# Fitting an antibody to the helices of an HPt domain

A helical surface is an awkward thing to grip. Its backbone hydrogen bonds are largely satisfied internally, and at this site greasy leucines and a methionine lie among glycines, amides and charges of both signs. A binder has to cover the nonpolar patches without stranding the polar groups beside them.

The target is an HPt domain-containing protein from Bermanella, and the binder is an antibody Fv. All structures and effects here are computed, and none has been tested by experiment.

Target sequence: MSDWPSQLPGLDINQALTQLGGKKNLYLRLMGMFMDGHAQDAEHIRAAANNQDWTSVYEINHALKGVTGNIAATDLYQLCVALDAKLKQENHDVAEELDQMPGAMAQLLESVETVKNLPAE

Starting antibody: VH: EVKLEESGGGLVQAGGSMKLSCVASGFNLNFYWINWVRQSPEKGLEWVAEIKTKSVNYATHYAESVKGRFSISRDDSRSTVYLQMNNLRAEDTGIYYCTRSEWENFELTDYWGQGTSVTVSS VL: DIVLTQSPASLAVSPGQRATISCRPSESINEYSLNILNWFQQKPGQPPKLLIYATDFLASGVPARFTGSGSGTDFSLNIHPMEEDDIAMYFCQQDSETSWTFGGGTKLEIK

This is the structural model for those sequences.
Amino acid sequence: MSDWPSQLPGLDINQALTQLGGKKNLYLRLMGMFMDGHAQDAEHIRAAANNQDWTSVYEINHALKGVTGNIAATDLYQLCVALDAKLKQENHDVAEELDQMPGAMAQLLESVETVKNLPAE
Amino acid sequence: EVKLEESGGGLVQAGGSMKLSCVASGFNLNFYWINWVRQSPEKGLEWVAEIKTKSVNYATHYAESVKGRFSISRDDSRSTVYLQMNNLRAEDTGIYYCTRSEWENFELTDYWGQGTSVTVSS
Amino acid sequence: DIVLTQSPASLAVSPGQRATISCRPSESINEYSLNILNWFQQKPGQPPKLLIYATDFLASGVPARFTGSGSGTDFSLNIHPMEEDDIAMYFCQQDSETSWTFGGGTKLEIK
């Protein structure tokens, strides 16, 4: 029986572990890298959009989409996919996605912190 | 084509200083962590320093053997990473490589430069 | 700091046969550790090249005749069948997010 939950809010742990061959330490490593490099991406995307810097919005979102896919952060991933699709069409009517990202990120960060504190033994 | 080109090596007296450069091309350096690794016949491969991205305030880490003497920095607008080496010792002699880490696709260290040679004479 | 002890220091293997290289960390690398173990190949006059990451995942473009395995304090790199192109130095590496350590290396030659 697994010591880890199969999911947490915004995080499909079972899907991620399946993709990683069951390697929990690799998943913990990916979560650490996510916290180090992407925890502020929702704010950085919004700031770039406010400055009409659509190149930065695209680049930050594209990286975030990849990383959220790798850790199976399903809710935030879907927002990244929707935003990515609009940006590829040069559609800058993205308020819906940008308004939801901070909440999805906050939920994800809480779930990631929960996983990082699971018993190692 | 992804490239990392190290330069700035050469011969230097013990106690001296030297600054190495690592120029990136073919990718956006802004999204990659960069490490310096050195190699000598006596010590093999030895990690030297790491610099992370702007998103984490360019956080740095150093091997104990170089802490306080070496400083890593980056200028993303010039696609370049630097290694300032002060108070050089004979044991700092080696080939210095810069490497990039592509962590977002879980390909840790996926590219190395060709290296630049540093010789510290006594 | 985790010390990585590689053995043997030198190995000669006939083409088509199996080469096995050992890496023994001084501390256990288990499923809850943030440390991961990787393998690098270095051909003469070239920089190192990633072969295997996280114990047994093949890096992009690396042929399936390279395999990694192990856990805890006992890891290995296996090459089967051995080919002349595999003449190189091989290094294991421990990556802890804030520092790296490397094994002493194993020289692999054709017998």

Numbering runs sequentially along each chain. Antibody residues are marked heavy or light, and all others belong to the target. Each design is built from and compared with the reference, the best design so far.

## 1. Heavy F106L/light N30Q

Together, heavy F106L/light N30Q are predicted to be harmless, with no clear gain. In CDR-H3, heavy Phe106 rests on Leu30, whereas the smaller leucine meets Gln19 and Asn70. Light position 30, in CDR-L1, only grazes Asn25 with either amide. The starting antibody remains the reference.

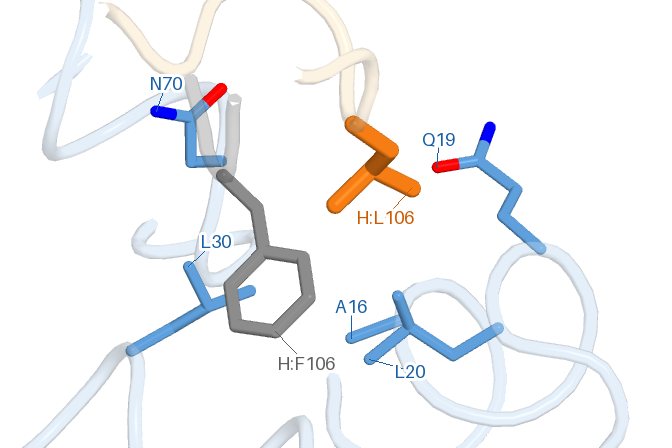
Heavy F106L near target Ala16, Gln19, Leu20, Leu30 and Asn70, with the old side chain gray, the new one orange and target residues blue. These views use one predicted model apiece and draw its polar contacts as dashes; the text follows the consensus of the predictions, so the two can differ.

## 2. Light D95Y

Light D95Y underperforms in silico and is dropped. Light Asp95, in CDR-L3, holds Arg29 through both a salt bridge and a hydrogen bond from its own backbone. With tyrosine, the complex has no reliable predicted arrangement. Lost charge, added bulk or both could be responsible.

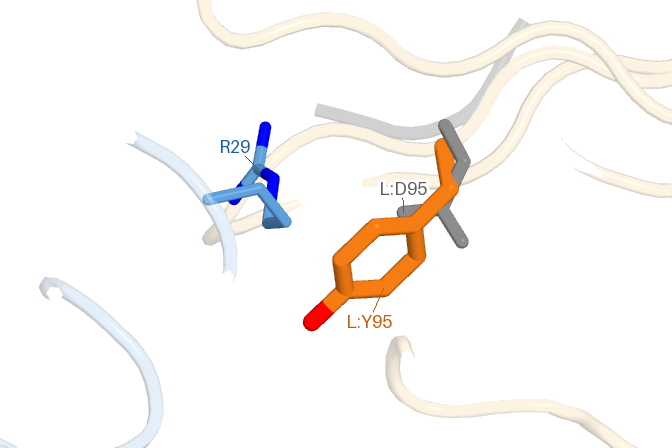
Light D95Y beside target Arg29.

## 3. Heavy V56N/light L37Y

With heavy V56N/light L37Y, predicted affinity increases, and this design becomes the reference. Heavy Val56, in CDR-H2, merely leans on Asp36. Asparagine keeps that contact and adds a hydrogen bond, a more natural match for a carboxylate. Light position 37 has no lasting target contact before or after.

Elsewhere, heavy Glu104 gains a hydrogen bond to His38 and heavy Glu107 a salt bridge with Arg29, while light Phe57 loses its packing. Neither replacement can be credited alone.

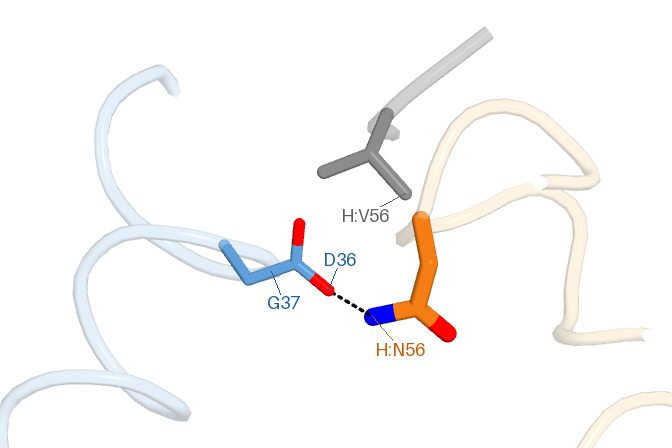
Heavy V56N with target Asp36 and Gly37.

## 4. Light L34H/I36S

The predicted effect of light L34H/I36S is strongly negative, so the reference stands. In CDR-L1, light Leu34 lies against Leu28 and Arg29 and hydrogen-bonds to the arginine through its backbone, while light Ile36 also touches Arg29. The variant cannot be placed with confidence. Arginine has a hydrocarbon stem beneath its charged tip, and two more polar residues probably cover it poorly.

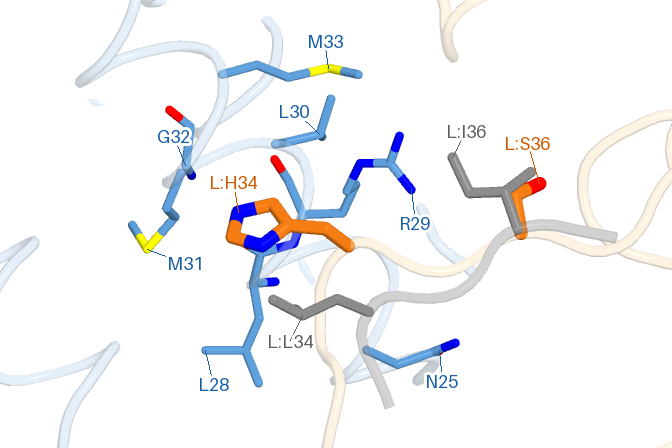
Light L34H/I36S laid onto the reference pose, near target Asn25, Leu28 and Arg29.

## 5. Heavy F106I

Heavy F106I outperforms the reference by a wide margin in silico and takes its place. The phenylalanine sits on Leu26 and Leu30. Isoleucine instead nestles against Gln19, Leu20 and Asn70, and its backbone hydrogen-bonds to Asn70.

The antibody shifts on the target, bringing heavy Phe31 onto Glu59 and Ala63 and heavy Trp33 onto Met33, while heavy Glu104 leaves His38. A compact, branched side chain seems to allow a better seating than the ring does.

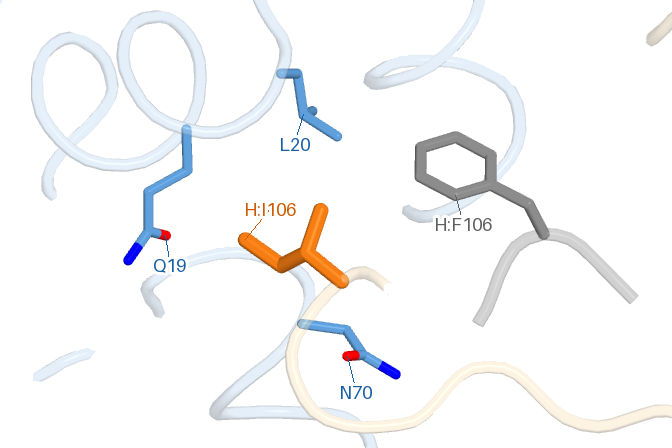
Heavy F106I with target Gln19, Leu20 and Asn70, the old binder laid onto the new pose.

## 6. Heavy S55R/light S96D

Predicted affinity decreases with heavy S55R/light S96D, and neither is kept. In CDR-H2, heavy Arg55 retains the serine's hydrogen bond to the Gly37 backbone, adds another to His38 and forms a salt bridge with Asp41. In CDR-L3, however, light Ser96 has a backbone hydrogen bond to Arg29 that the aspartate lacks. That loss may outweigh the new contacts, although the pair leaves the cause open.

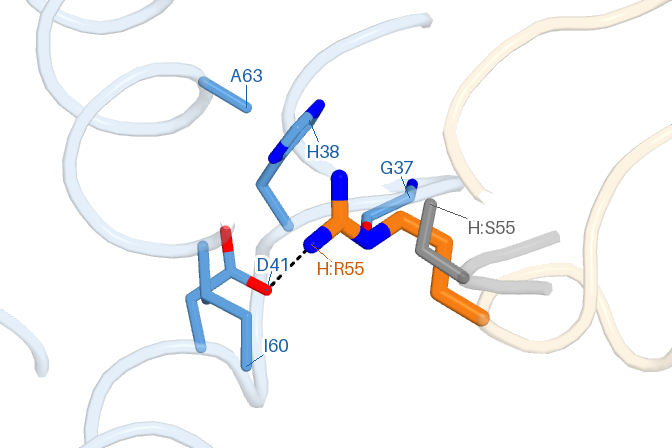
Heavy S55R near target Gly37, His38 and Asp41.

## 7. Heavy I106F/light E31D

Heavy I106F/light E31D is predicted to be very harmful, and the reference holds. The restored phenylalanine contacts Leu20, Leu26 and Leu30 but gives up Gln19 and the hydrogen bond to Asn70. Light position 31 makes no persistent contact with either acid. Since this largely reverses design 5, the ring is the likelier cause.

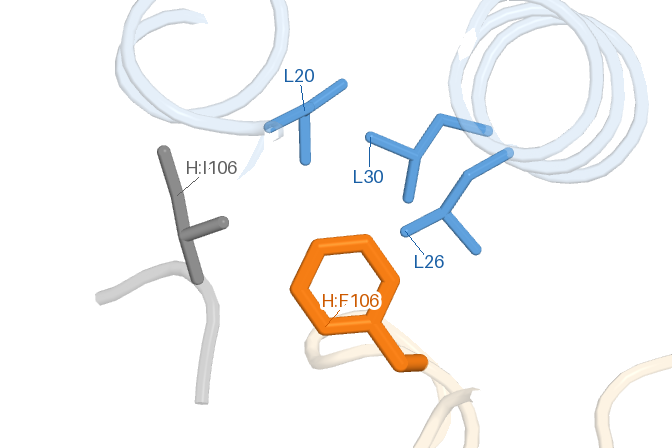
Heavy I106F with target Leu20, Leu26 and Leu30, the old binder laid onto the new pose.

## 8. Light T55V

Light T55V leaves predicted affinity essentially unchanged and is not carried forward. This CDR-L2 position has no stable contact with the target as either residue, so exchanging a hydroxyl for a methyl has little to act on.

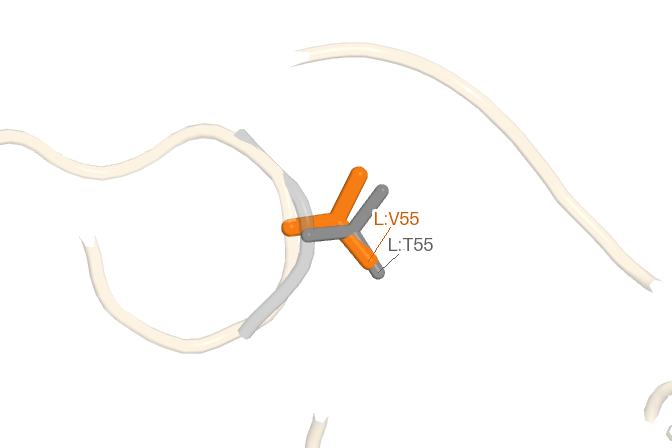
Light T55V, with no target residue close enough to draw.

## 9. Light D95G

Light D95G underperforms severely in silico and is discarded. The aspartate's salt bridge and backbone hydrogen bond to Arg29 give way to a complex with no dependable pose. Both a large and a tiny uncharged residue now do worse here, which points to the carboxylate itself as important.

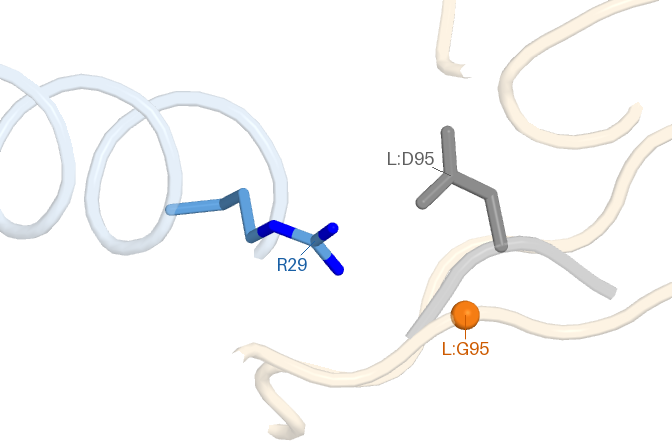
Light D95G beside target Arg29.

## 10. Heavy F31K/light I36W

Predicted affinity falls steeply with heavy F31K/light I36W, leaving the reference in place. Heavy Phe31, in CDR-H1, covers Glu59 and Ala63, and light Ile36 fits against Leu26 and Arg29. No trustworthy placement emerges for the variant. Lysine might seem a good partner for Glu59, but it removes a flat packing surface, and tryptophan may crowd the isoleucine's space. Either could do the damage.

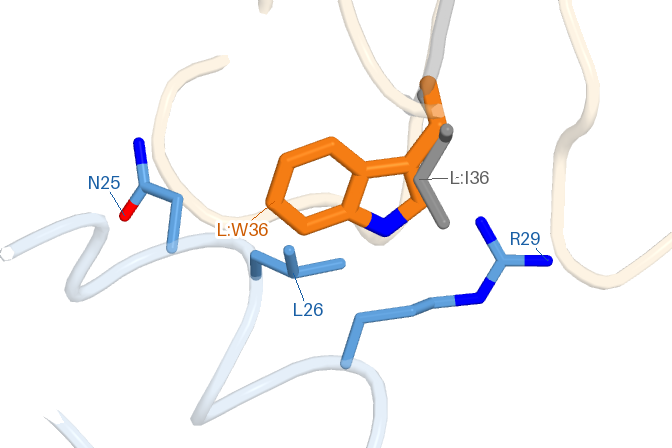
Light I36W laid onto the reference pose, with target Asn25, Leu26 and Arg29.

## 11. Light L34D

Light L34D is predicted to be harmful and is set aside. The leucine contacts Asn25, Leu28 and Arg29, with a backbone hydrogen bond to the last. Aspartate only brushes Asn25 and Arg29 and forms no salt bridge. Even beside an arginine, this position appears to prefer nonpolar bulk, consistent with design 4.

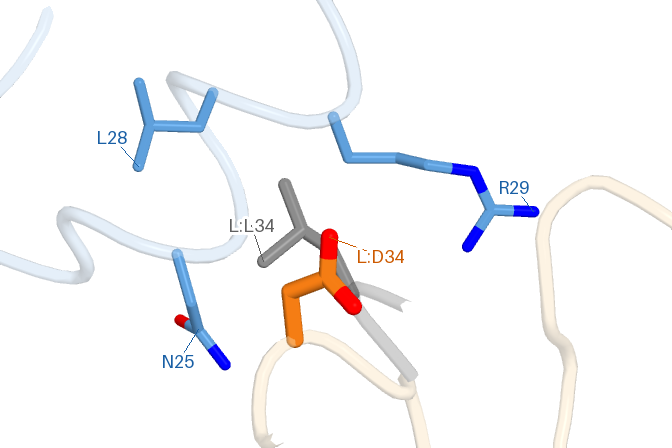
Light L34D with target Asn25, Leu28 and Arg29.

## 12. Heavy F31N/N105S

For heavy F31N/N105S the predicted effect is negative, and the reference stays. Heavy Asn31 scarcely reaches Glu59 and loses the ring's contact with Ala63. In CDR-H3, heavy Ser105 preserves the asparagine's backbone hydrogen bond to Asn70. The missing ring is the more plausible explanation, though it is not tested alone.

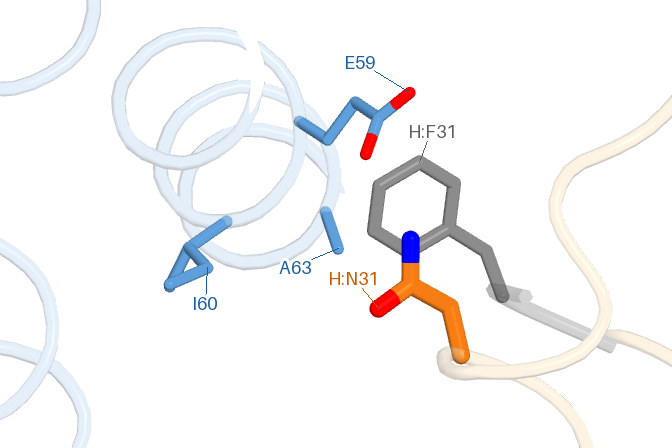
Heavy F31N near target Glu59, Ile60 and Ala63.

## 13. Heavy S55Y/light N35D

Heavy S55Y/light N35D is predicted to be helpful and gives a new reference. Heavy Tyr55 trades the serine's hydrogen bond to Gly37 for packing against the ring of His44. Light position 35, previously out of steady contact, now puts a negative charge at the fringe of Arg29.

Heavy Glu104 also settles on Gly66, and new hydrogen bonds join the backbones of heavy Asn105 and Gly66 and link the light Glu31 backbone to Asn25. Heavy Trp33 loses Met33. The gain belongs to the pair.

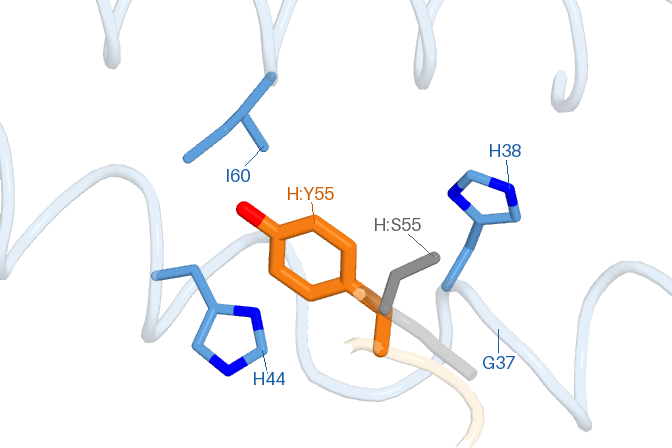
Heavy S55Y near target Gly37, His38, His44 and Ile60.

## 14. Heavy I106L

Heavy I106L lowers predicted affinity, so isoleucine stays. Leucine touches the same Gln19, Leu20 and Asn70 and keeps the backbone hydrogen bond, so its own contacts do not explain the drop. However, the neighboring contacts with Gly66 disappear, as does the bond from light Glu31 to Asn25. Isoleucine's branch next to the backbone may hold the loop in a more suitable shape.

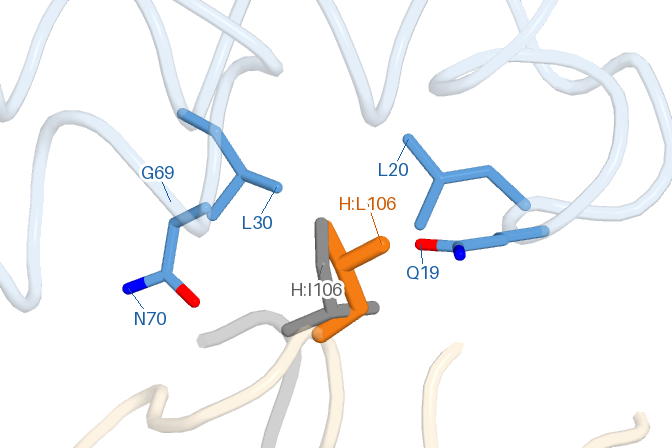
Heavy I106L with target Gln19, Leu20, Leu30, Gly69 and Asn70.

## 15. Heavy N105I

Heavy N105I underperforms in silico and is not adopted. Isoleucine keeps the backbone hydrogen bond to Asn70 and gains packing on Leu20, but the backbone link to Gly66 goes, along with light Glu31's bond to Asn25. A bulkier, branched residue may hinder the close approach that a glycine in a helix allows.

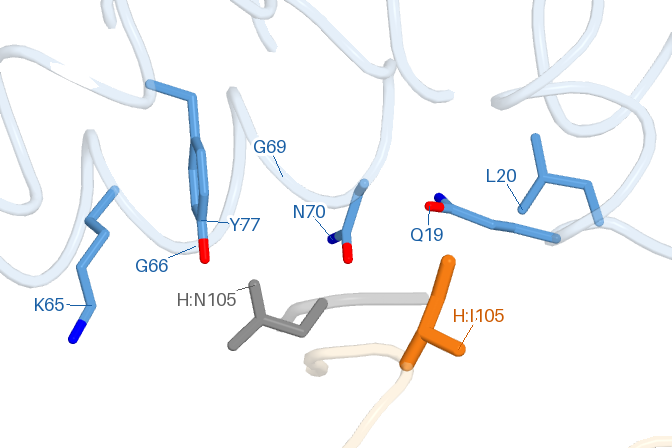
Heavy N105I near target Leu20, Gly66 and Asn70.

## The resulting antibody

The best overall is design 13, carrying heavy S55Y/V56N/F106I and light N35D/L37Y. It far outperforms the starting antibody in silico, and its interface is predicted with confidence.

Final antibody: VH: EVKLEESGGGLVQAGGSMKLSCVASGFNLNFYWINWVRQSPEKGLEWVAEIKTKYNNYATHYAESVKGRFSISRDDSRSTVYLQMNNLRAEDTGIYYCTRSEWENIELTDYWGQGTSVTVSS VL: DIVLTQSPASLAVSPGQRATISCRPSESINEYSLDIYNWFQQKPGQPPKLLIYATDFLASGVPARFTGSGSGTDFSLNIHPMEEDDIAMYFCQQDSETSWTFGGGTKLEIK

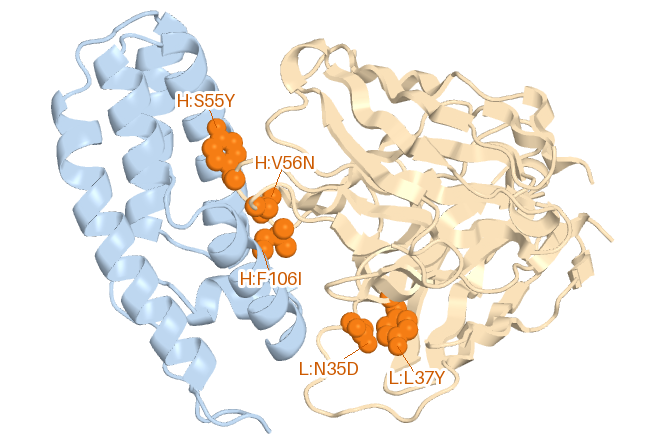
The final complex, with the target pale blue, the antibody pale orange and side chains that differ from the start as orange spheres.

## What this target wants

The predictions favor surrounding Arg29 with two kinds of chemistry: a carboxylate at light 95 for its charge, and aliphatic side chains at light 34 and 36 for its stem and the nearby leucines. The backbones of light Leu34, Asp95 and Ser96 add hydrogen bonds.

In CDR-H3, they favor isoleucine at heavy 106 against Gln19, Leu20 and Asn70, with asparagine at heavy 105 letting the backbone reach Gly66. Heavy Trp103, never varied, covers Leu26, Leu30 and Met33. With evidence only from paired replacements, they also favor phenylalanine at heavy 31 over Glu59, tyrosine at heavy 55 against His44, and asparagine at heavy 56, which joins heavy Lys52 at Asp36.

They argue against removing the acid at light 95, putting phenylalanine or leucine in place of heavy Ile106, and placing isoleucine at heavy 105. They also warn against trading good packing for a charge just because an opposite charge lies nearby.